Designing a minibinder for proteasome assembly chaperone 3

A lone tyrosine sits among the charged and nonpolar helix residues of this site, near a loop rich in proline and glycine. The target is proteasome assembly chaperone 3 from a Candidatus Bathyarchaeota archaeon, and the binder is a helical protein of 94 residues.

Target sequence: MPFGMEPKIRCETLSKQGRTFTVYLLELENAVVSFFFEEGGPKLGTLALALPKASLQPPGLGGSSILLGYKNVNITRILAEYLSSRYGKLSLTSVFLQKEADFEAERSLLELAKTLK

Starting binder: SKKKIKKIKKAIKFAKKIQKSVEDGGDADEVDKELEKLIKKLEKMGMSPSFLKRLKRLVKRVKKNKDDKQKRLSLFNEIILRLEAFLDEQKDNQ

Co-folded model of the target and the binder:
């Protein structure tokens, strides 16, 4: 019954105001990889890379870059930086939404990320 | 500490109040004055210099966009989200 060296994937879901968001998070030894998506199954969306503060030069500025995508860039950066800080690791964070996030959707995504303790 | 967390919560509540004033068509100069008060409160709390610098850049952008309500609201939302993320980090270090 025990599985071999399968990756540990966490899944959390949050529904608010008629929208449902899900995150899958894969924690590696040196990184966290996460996929935030809206109802309809996981999809790759806007992708951000954030580094933990200890590895940033110059120190003290938030380190994130958009690697792919043009939509939802602000919330994607915020989530990547938040997860990088929480886990003390490089964060690779993807956000795919069915429509551009409004203010409440952005708050719901951050709230969802907070559940990944 | 719990005192720092309470102060951050109050700062977030104040920021949301300012955002609501923007939504309601409040005077842009008055909004900008209140936003400067927010930054001074955050400075007195001993926030990290890098975090303050990021927030100050966002505030500067809000002030540059007096005639663009939607841009001002988007920038306020980013300020609030970053404060809320910071608050959650402080709760975890408690």
């Amino acid at each position: 019954m025990p599985f071999g060296m399968e990756p540990k994937i966490r899944c959390e879901t949050l529904s608010k105001q008629g929208r449902t968001f899900t995150v899958y998070l894969l924690e590696l030894e040196n990184a966290v990889v996460s996929f935030f998506f809206e109802e309809g199954g996981p999809k790759l969306g806007t992708l951000a890379l954030a580094l933990p503060k200890a590895s940033l030069q110059p120190p003290g500025l938030g380190g994130s870059s958009i690697l792919l995508g043009y939509k939802n860039v602000n919330i994607t950066r915020i989530l990547a930086e938040y997860l990088s800080s929480r886990y003390g690791k490089l964060s690779l964070t993807s956000v795919f939404l069915q429509k551009e996030a409004d203010f409440e959707a952005e708050r719901s995504l951050l709230e969802l990320a907070k559940t990944l303790k | 500490s719990k005192k720092k967390i309470k102060k951050i919560k109050k700062a977030i509540k104040f920021a949301k109040k300012i955002q609501k004033s923007v939504e309601d068509g409040g005077d842009a100069d008055e909004v900008d004055k209140e936003l400067e008060k927010l930054i001074k409160k955050l400075e007195k709390m001993g926030m990290s210099p890098s975090f303050l610098k990021r927030l100050k850049r966002l505030v500067k952008r809000v002030k540059k966009n007096k005639d663009d309500k939607q841009k001002r609201l988007s920038l306020f939302n980013e300020i609030i989200l970053r404060l809320e993320a910071f608050l959650d980090e402080q709760k975890d270090n408690q």

Every structure and outcome here is a computed prediction, untested by experiment. Each trial alters the reference, the best design so far. Changed residues always belong to the binder, and the residues they contact belong to the target.

Q: The first trial changes Arg57 to Tyr in helix 3 and Asn77 to Val in helix 4. Arg57 grazes the target's Leu61, while Asn77 rests on Phe103 and hydrogen-bonds to Glu106. Is this variant a weaker or stronger partner?

A: Much weaker, the model predicts. The pose shifts, with Tyr57 against the target's Pro59 and Val77 against Phe103 and Leu110. Valine cannot keep the hydrogen bond, which may matter, but either change could be responsible.

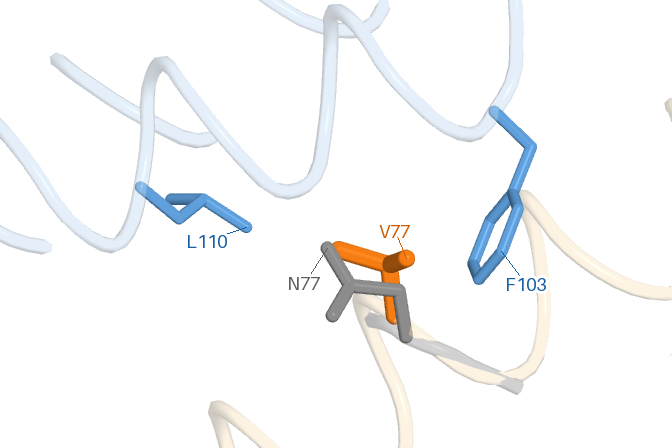
Asn77 to Val near the target's Phe103 and Leu110, with the old binder laid onto the new pose, the old side chain gray, the new one orange and target residues blue. Throughout, dashed lines are the polar contacts of just the one model drawn; the text goes by what most predictions agree on, which may be fewer bonds.

Q: Leu81 in helix 4 packs against the target's Ile78, Glu106 and Arg107. Does changing Leu81 to Asn make a tighter or looser binder?

A: Looser, by prediction. Asparagine hydrogen-bonds to Glu106 but gives up the packing, so this spot probably prefers a nonpolar side chain.

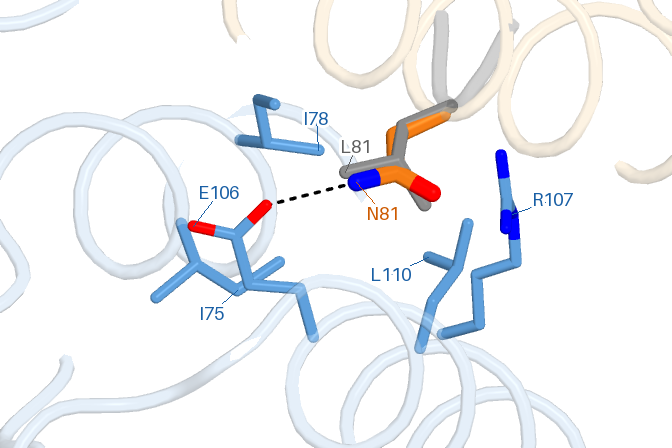
Leu81 to Asn, with the target's Ile78, Glu106 and Arg107.

Q: Glu84 in helix 4 forms a salt bridge with the target's Arg107. Is Glu84 to Arg harmful or helpful?

A: Very harmful, apparently, and the model cannot place the binder with confidence. Putting a positive charge near Arg107 likely turns attraction into repulsion.

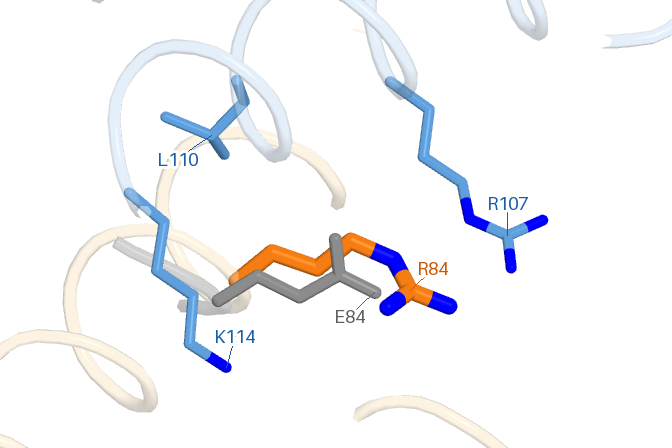
Glu84 to Arg, with the target's Arg107, Leu110 and Lys114.

Q: In helix 4, Ala85 touches the target's Leu110, and Glu89 hydrogen-bonds to Ser85. Do Ala85 to Leu and Glu89 to Gln together weaken or strengthen the partnership?

A: They are predicted to weaken it. Leu85 reaches the target's Tyr82 as well as Leu110, but Gln89 finds no lasting contact. The binder's Asp88 loses its hold on Tyr82, perhaps crowded by the leucine, though the two changes cannot be separated.

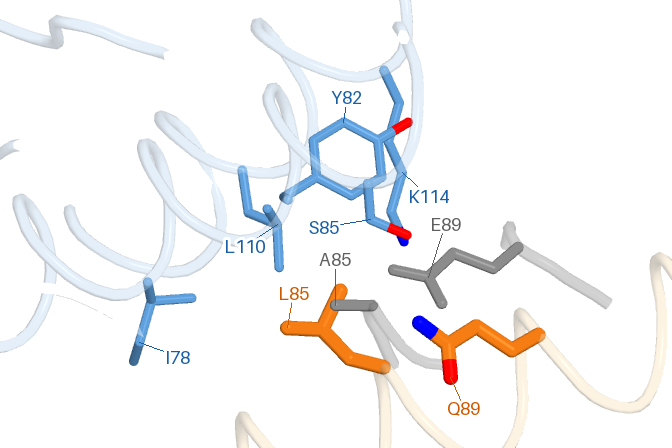
Ala85 to Leu and Glu89 to Gln, with the target's Tyr82, Ser85 and Leu110.

Q: Gln19 in helix 1 brushes the target's Phe103 and Arg107, and Glu78 in helix 4 brushes Asn74 and Ile78. With Gln19 to His and Glu78 to Tyr, is binding tighter or looser?

A: Tighter in the model, and this pair becomes the reference. The pose shifts, and Tyr78 lies against the target's Asn74 and Ile78, while His19 has no stable contact. The ring's broad surface is a plausible cause, but neither change is tried alone.

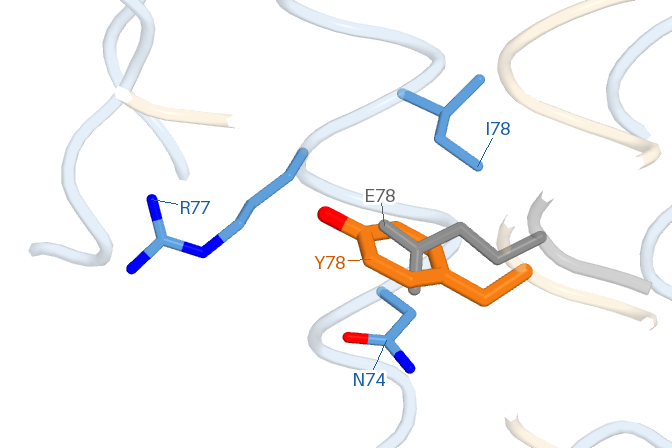
Glu78 to Tyr, with the target's Asn74, Arg77 and Ile78.

Q: Glu89 now leans on the target's Tyr82 and Ser85. Is Glu89 to Asn harmful or helpful?

A: Strongly harmful, the prediction says. Yet Asn89 touches Tyr82 and hydrogen-bonds to its backbone and to Ser85, so the contacts do not explain the loss.

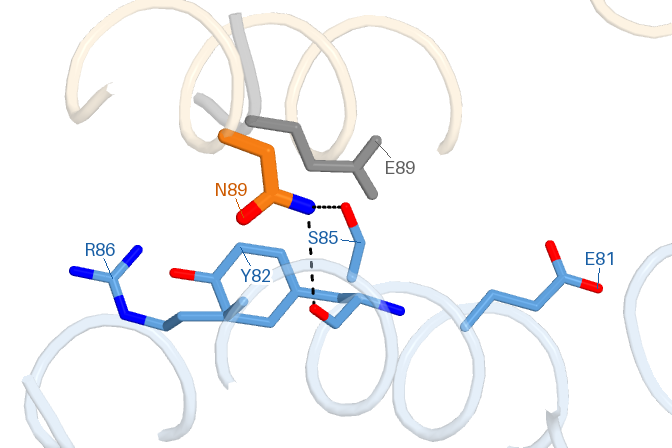
Glu89 to Asn, with the target's Tyr82 and Ser85.

Q: Tyr78 covers the target's Asn74 and Ile78. Asp88, also in helix 4, hydrogen-bonds to Tyr82 and lies against it and Lys114. Do Tyr78 to His and Asp88 to Gln give a weaker or stronger partner?

A: A far weaker one is predicted. In a shifted pose, His78 keeps the target's Asn74 and bonds to Glu106 but leaves Ile78. Gln88 keeps its packing without the hydrogen bond. Either the smaller ring or the missing carboxylate could be costly.

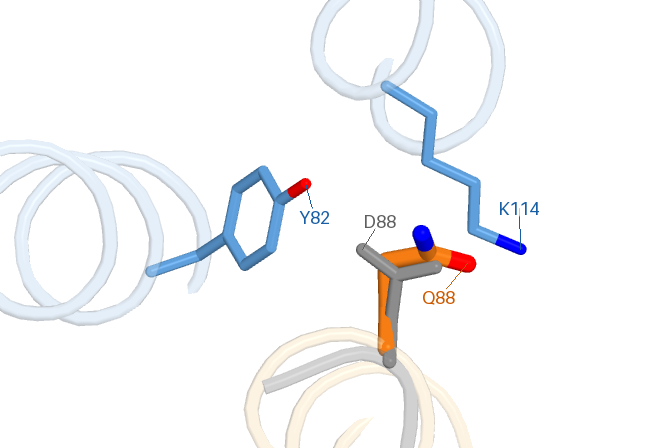
Asp88 to Gln, with the target's Tyr82 and Lys114.

Q: Met47, in a binder loop, has no regular partner. Arg82 in helix 4 rests on the target's Ile78 and forms a salt bridge with Glu81. Do Met47 to Leu and Arg82 to Lys tighten or loosen binding?

A: They tighten predicted binding, and both enter the reference. Lys82 keeps the salt bridge, and Leu47 skims the target's Pro58 and Pro59. The binder's Ser48 gains a backbone hydrogen bond with Pro59, and its Phe51 settles on Gly60. A better fit to the target's loop may explain the gain, whichever change produces it.

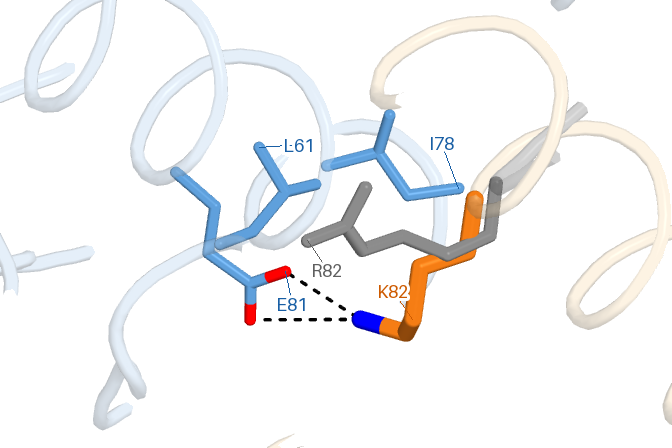
Arg82 to Lys, with the target's Leu61, Ile78 and Glu81.

Q: Phe51 in helix 3 sits against the target's Gly60 and Leu61. Is Phe51 to Tyr harmful or helpful?

A: Very harmful, according to the model. Tyrosine touches the same residues, so the contacts offer no explanation. Its hydroxyl may be hard to accommodate in a nonpolar spot.

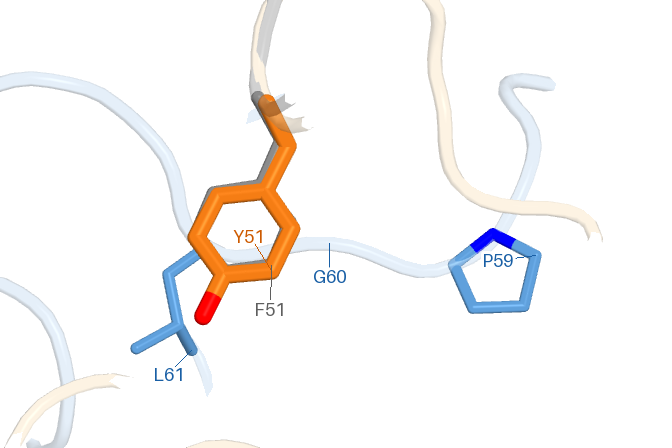
Phe51 to Tyr, with the target's Pro59, Gly60 and Leu61.

Q: Arg54 in helix 3 hydrogen-bonds to the backbone of the target's Leu61 and Gly62. Does Arg54 to Met make a weaker or stronger partner?

A: Much weaker, as modelled. Methionine only grazes Gly60, and the binder's Lys4 and Ser48 lose their contacts with the target's prolines. Arginine's hydrogen-bond donors, which methionine lacks, probably help hold this loop.

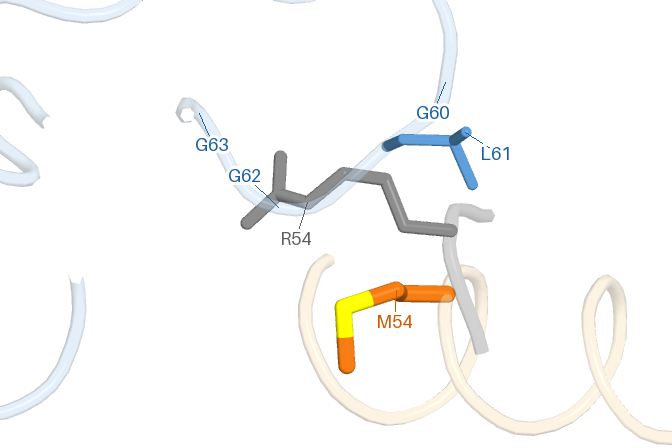
Arg54 to Met, with the target's Gly60, Leu61 and Gly62.

Q: Phe51 still lies on the target's Gly60 and Leu61. Is the Phe51 to Arg variant a tighter or looser binder?

A: Far looser, by prediction. Arg51 makes no steady contact, and the binder's Lys4 and Ser48 again let go of the loop. Together with the tyrosine result, this suggests a need for a wholly nonpolar side chain.

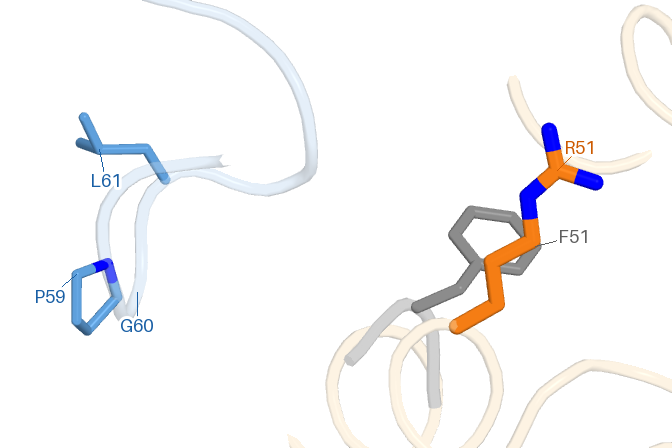
Phe51 to Arg, with the target's Pro59, Gly60 and Leu61.

Q: In helix 4, Ala85 touches the target's Tyr82 and Leu110, while Phe86 covers Pro59, Gly60 and Leu61. Are Ala85 to Met and Phe86 to Leu jointly harmful or helpful?

A: Severely harmful, the model indicates. The pose shifts, Met85 meets the target's Ile78, Glu81 and Tyr82, and Leu86 falls out of contact. Extra bulk at binder position 85, a lost ring at 86, or both may be to blame.

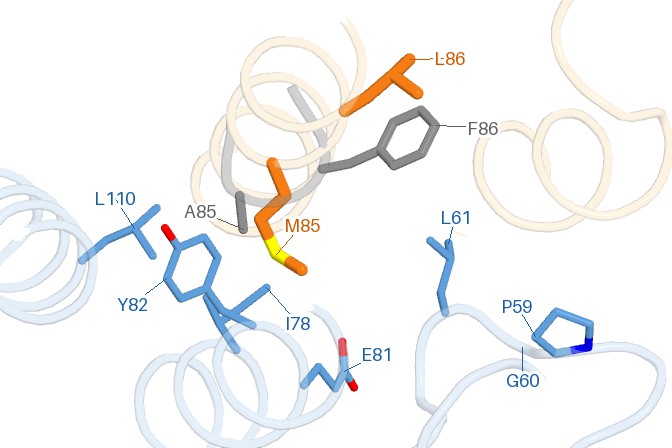
Ala85 to Met and Phe86 to Leu, with the target's Pro59, Gly60, Leu61, Ile78, Glu81 and Tyr82.

Q: Phe51 packs on the target's Gly60 and Leu61, and Arg54 bonds to the backbone of Leu61 and Gly62. Do Phe51 to Tyr and Arg54 to Pro yield a weaker or stronger partner?

A: Far weaker, it is predicted. The binder moves, leaving Tyr51 just brushing the target's Lys53 and Pro54 just brushing Gly62. The tyrosine fares badly even alone, and proline removes the hydrogen bonds and may distort helix 3.

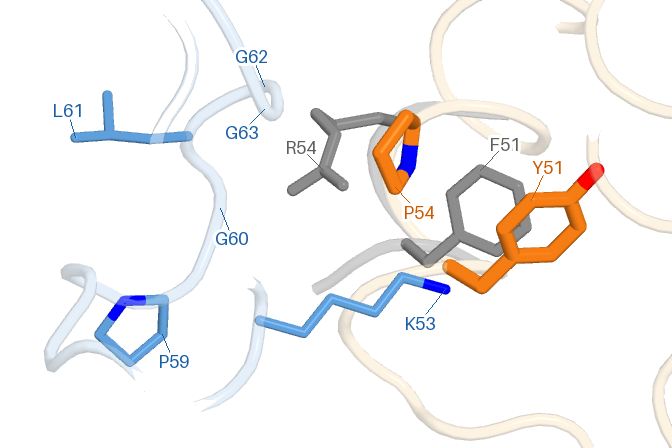
Phe51 to Tyr and Arg54 to Pro, with the target's Lys53, Gly60, Leu61 and Gly62.

Q: The binder's loop residue Ser48 touches the target's Pro58 and bonds backbone to backbone with Pro59, while Arg54 holds Leu61 and Gly62. Do Ser48 to Leu and Arg54 to Ser tighten or loosen binding?

A: They loosen it in the model. Leu48 keeps the backbone bond and spreads over the target's Lys53, Gln57, Pro58 and Gly60, but Ser54 loses contact. The added packing may partly offset the missing arginine, though leucine is not tested alone.

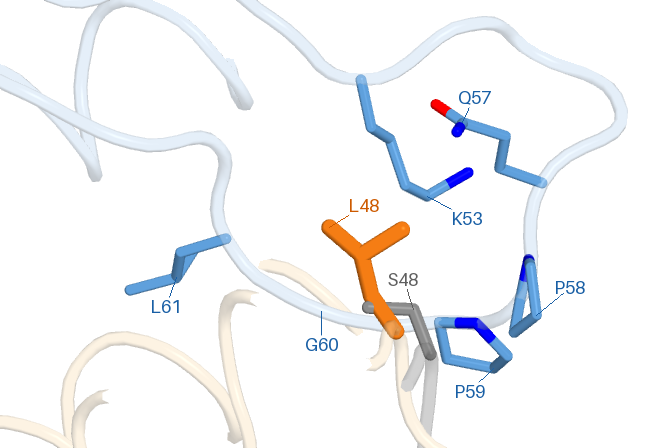
Ser48 to Leu, with the target's Lys53, Gln57, Pro58, Pro59 and Gly60.

Q: Phe86 spans the target's Pro59, Gly60 and Leu61. Is Phe86 to Ile harmful or helpful?

A: Harmful, by prediction. Isoleucine reaches only Leu61, and the binder's Phe51 comes off the loop. Like leucine, it is probably too small to replace the ring.

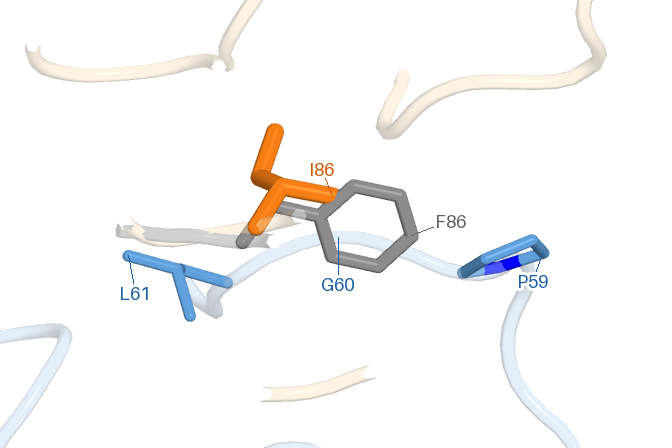
Phe86 to Ile, with the target's Pro59, Gly60 and Leu61.

Q: Glu89 rests on the target's Ser85 and hydrogen-bonds to it. Does Glu89 to Arg make a weaker or stronger partner?

A: Stronger, the model predicts, and it becomes the reference. Arg89 lies along the target's Tyr82, Ser85 and Arg86, bonding to both the side chain and backbone of Ser85. Its reach likely matters, since the shorter asparagine also forms hydrogen bonds yet fares poorly.

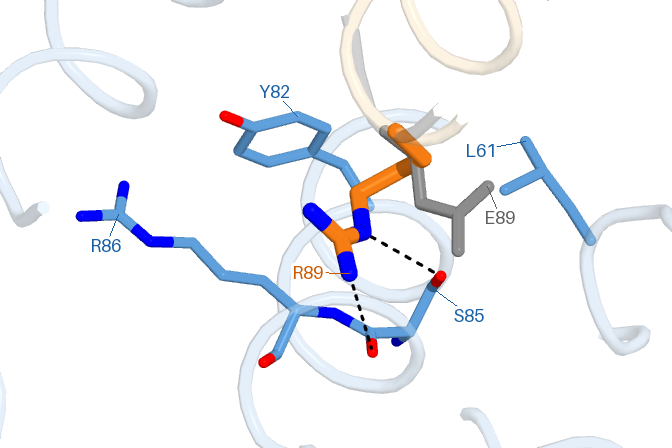
Glu89 to Arg, with the target's Tyr82, Ser85 and Arg86.

This last variant is the best overall, with a confidently modelled interface and far better predicted binding than the start. It carries Gln19 to His, Met47 to Leu, Glu78 to Tyr, Arg82 to Lys and Glu89 to Arg.

Final binder: SKKKIKKIKKAIKFAKKIHKSVEDGGDADEVDKELEKLIKKLEKMGLSPSFLKRLKRLVKRVKKNKDDKQKRLSLFNYIILKLEAFLDRQKDNQ

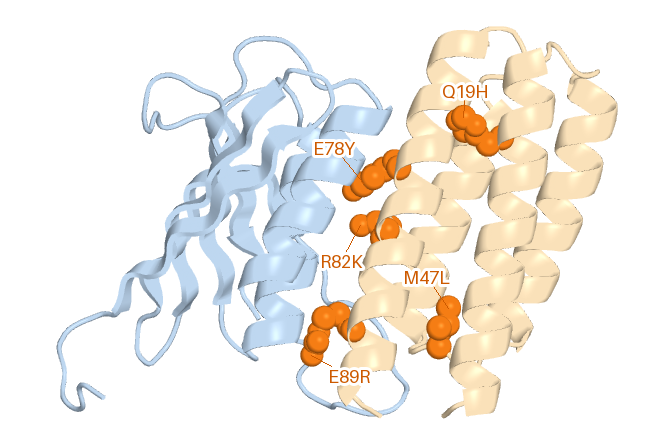
The final complex, with the target pale blue, the binder pale orange and side chains that differ from the start as orange spheres.

Against the target's loop from Pro59 to Gly62, the predictions favor phenylalanines at binder positions 51 and 86, with Arg54 bonding to the backbone. Against its helices, they favor nonpolar Leu81 beside Ile78 and Phe103, and long Arg89 across Tyr82, Ser85 and Arg86. With less certainty, since these are changed only in pairs, they support the binder's Tyr78 over Ile78, Lys82 opposite Glu81, a small Ala85 and an acidic Asp88 by Tyr82. They argue against a positive charge at binder position 84 near the target's Arg107, polar groups at 51 or 81, smaller side chains at 86, asparagine at 89 and giving up the arginine at 54.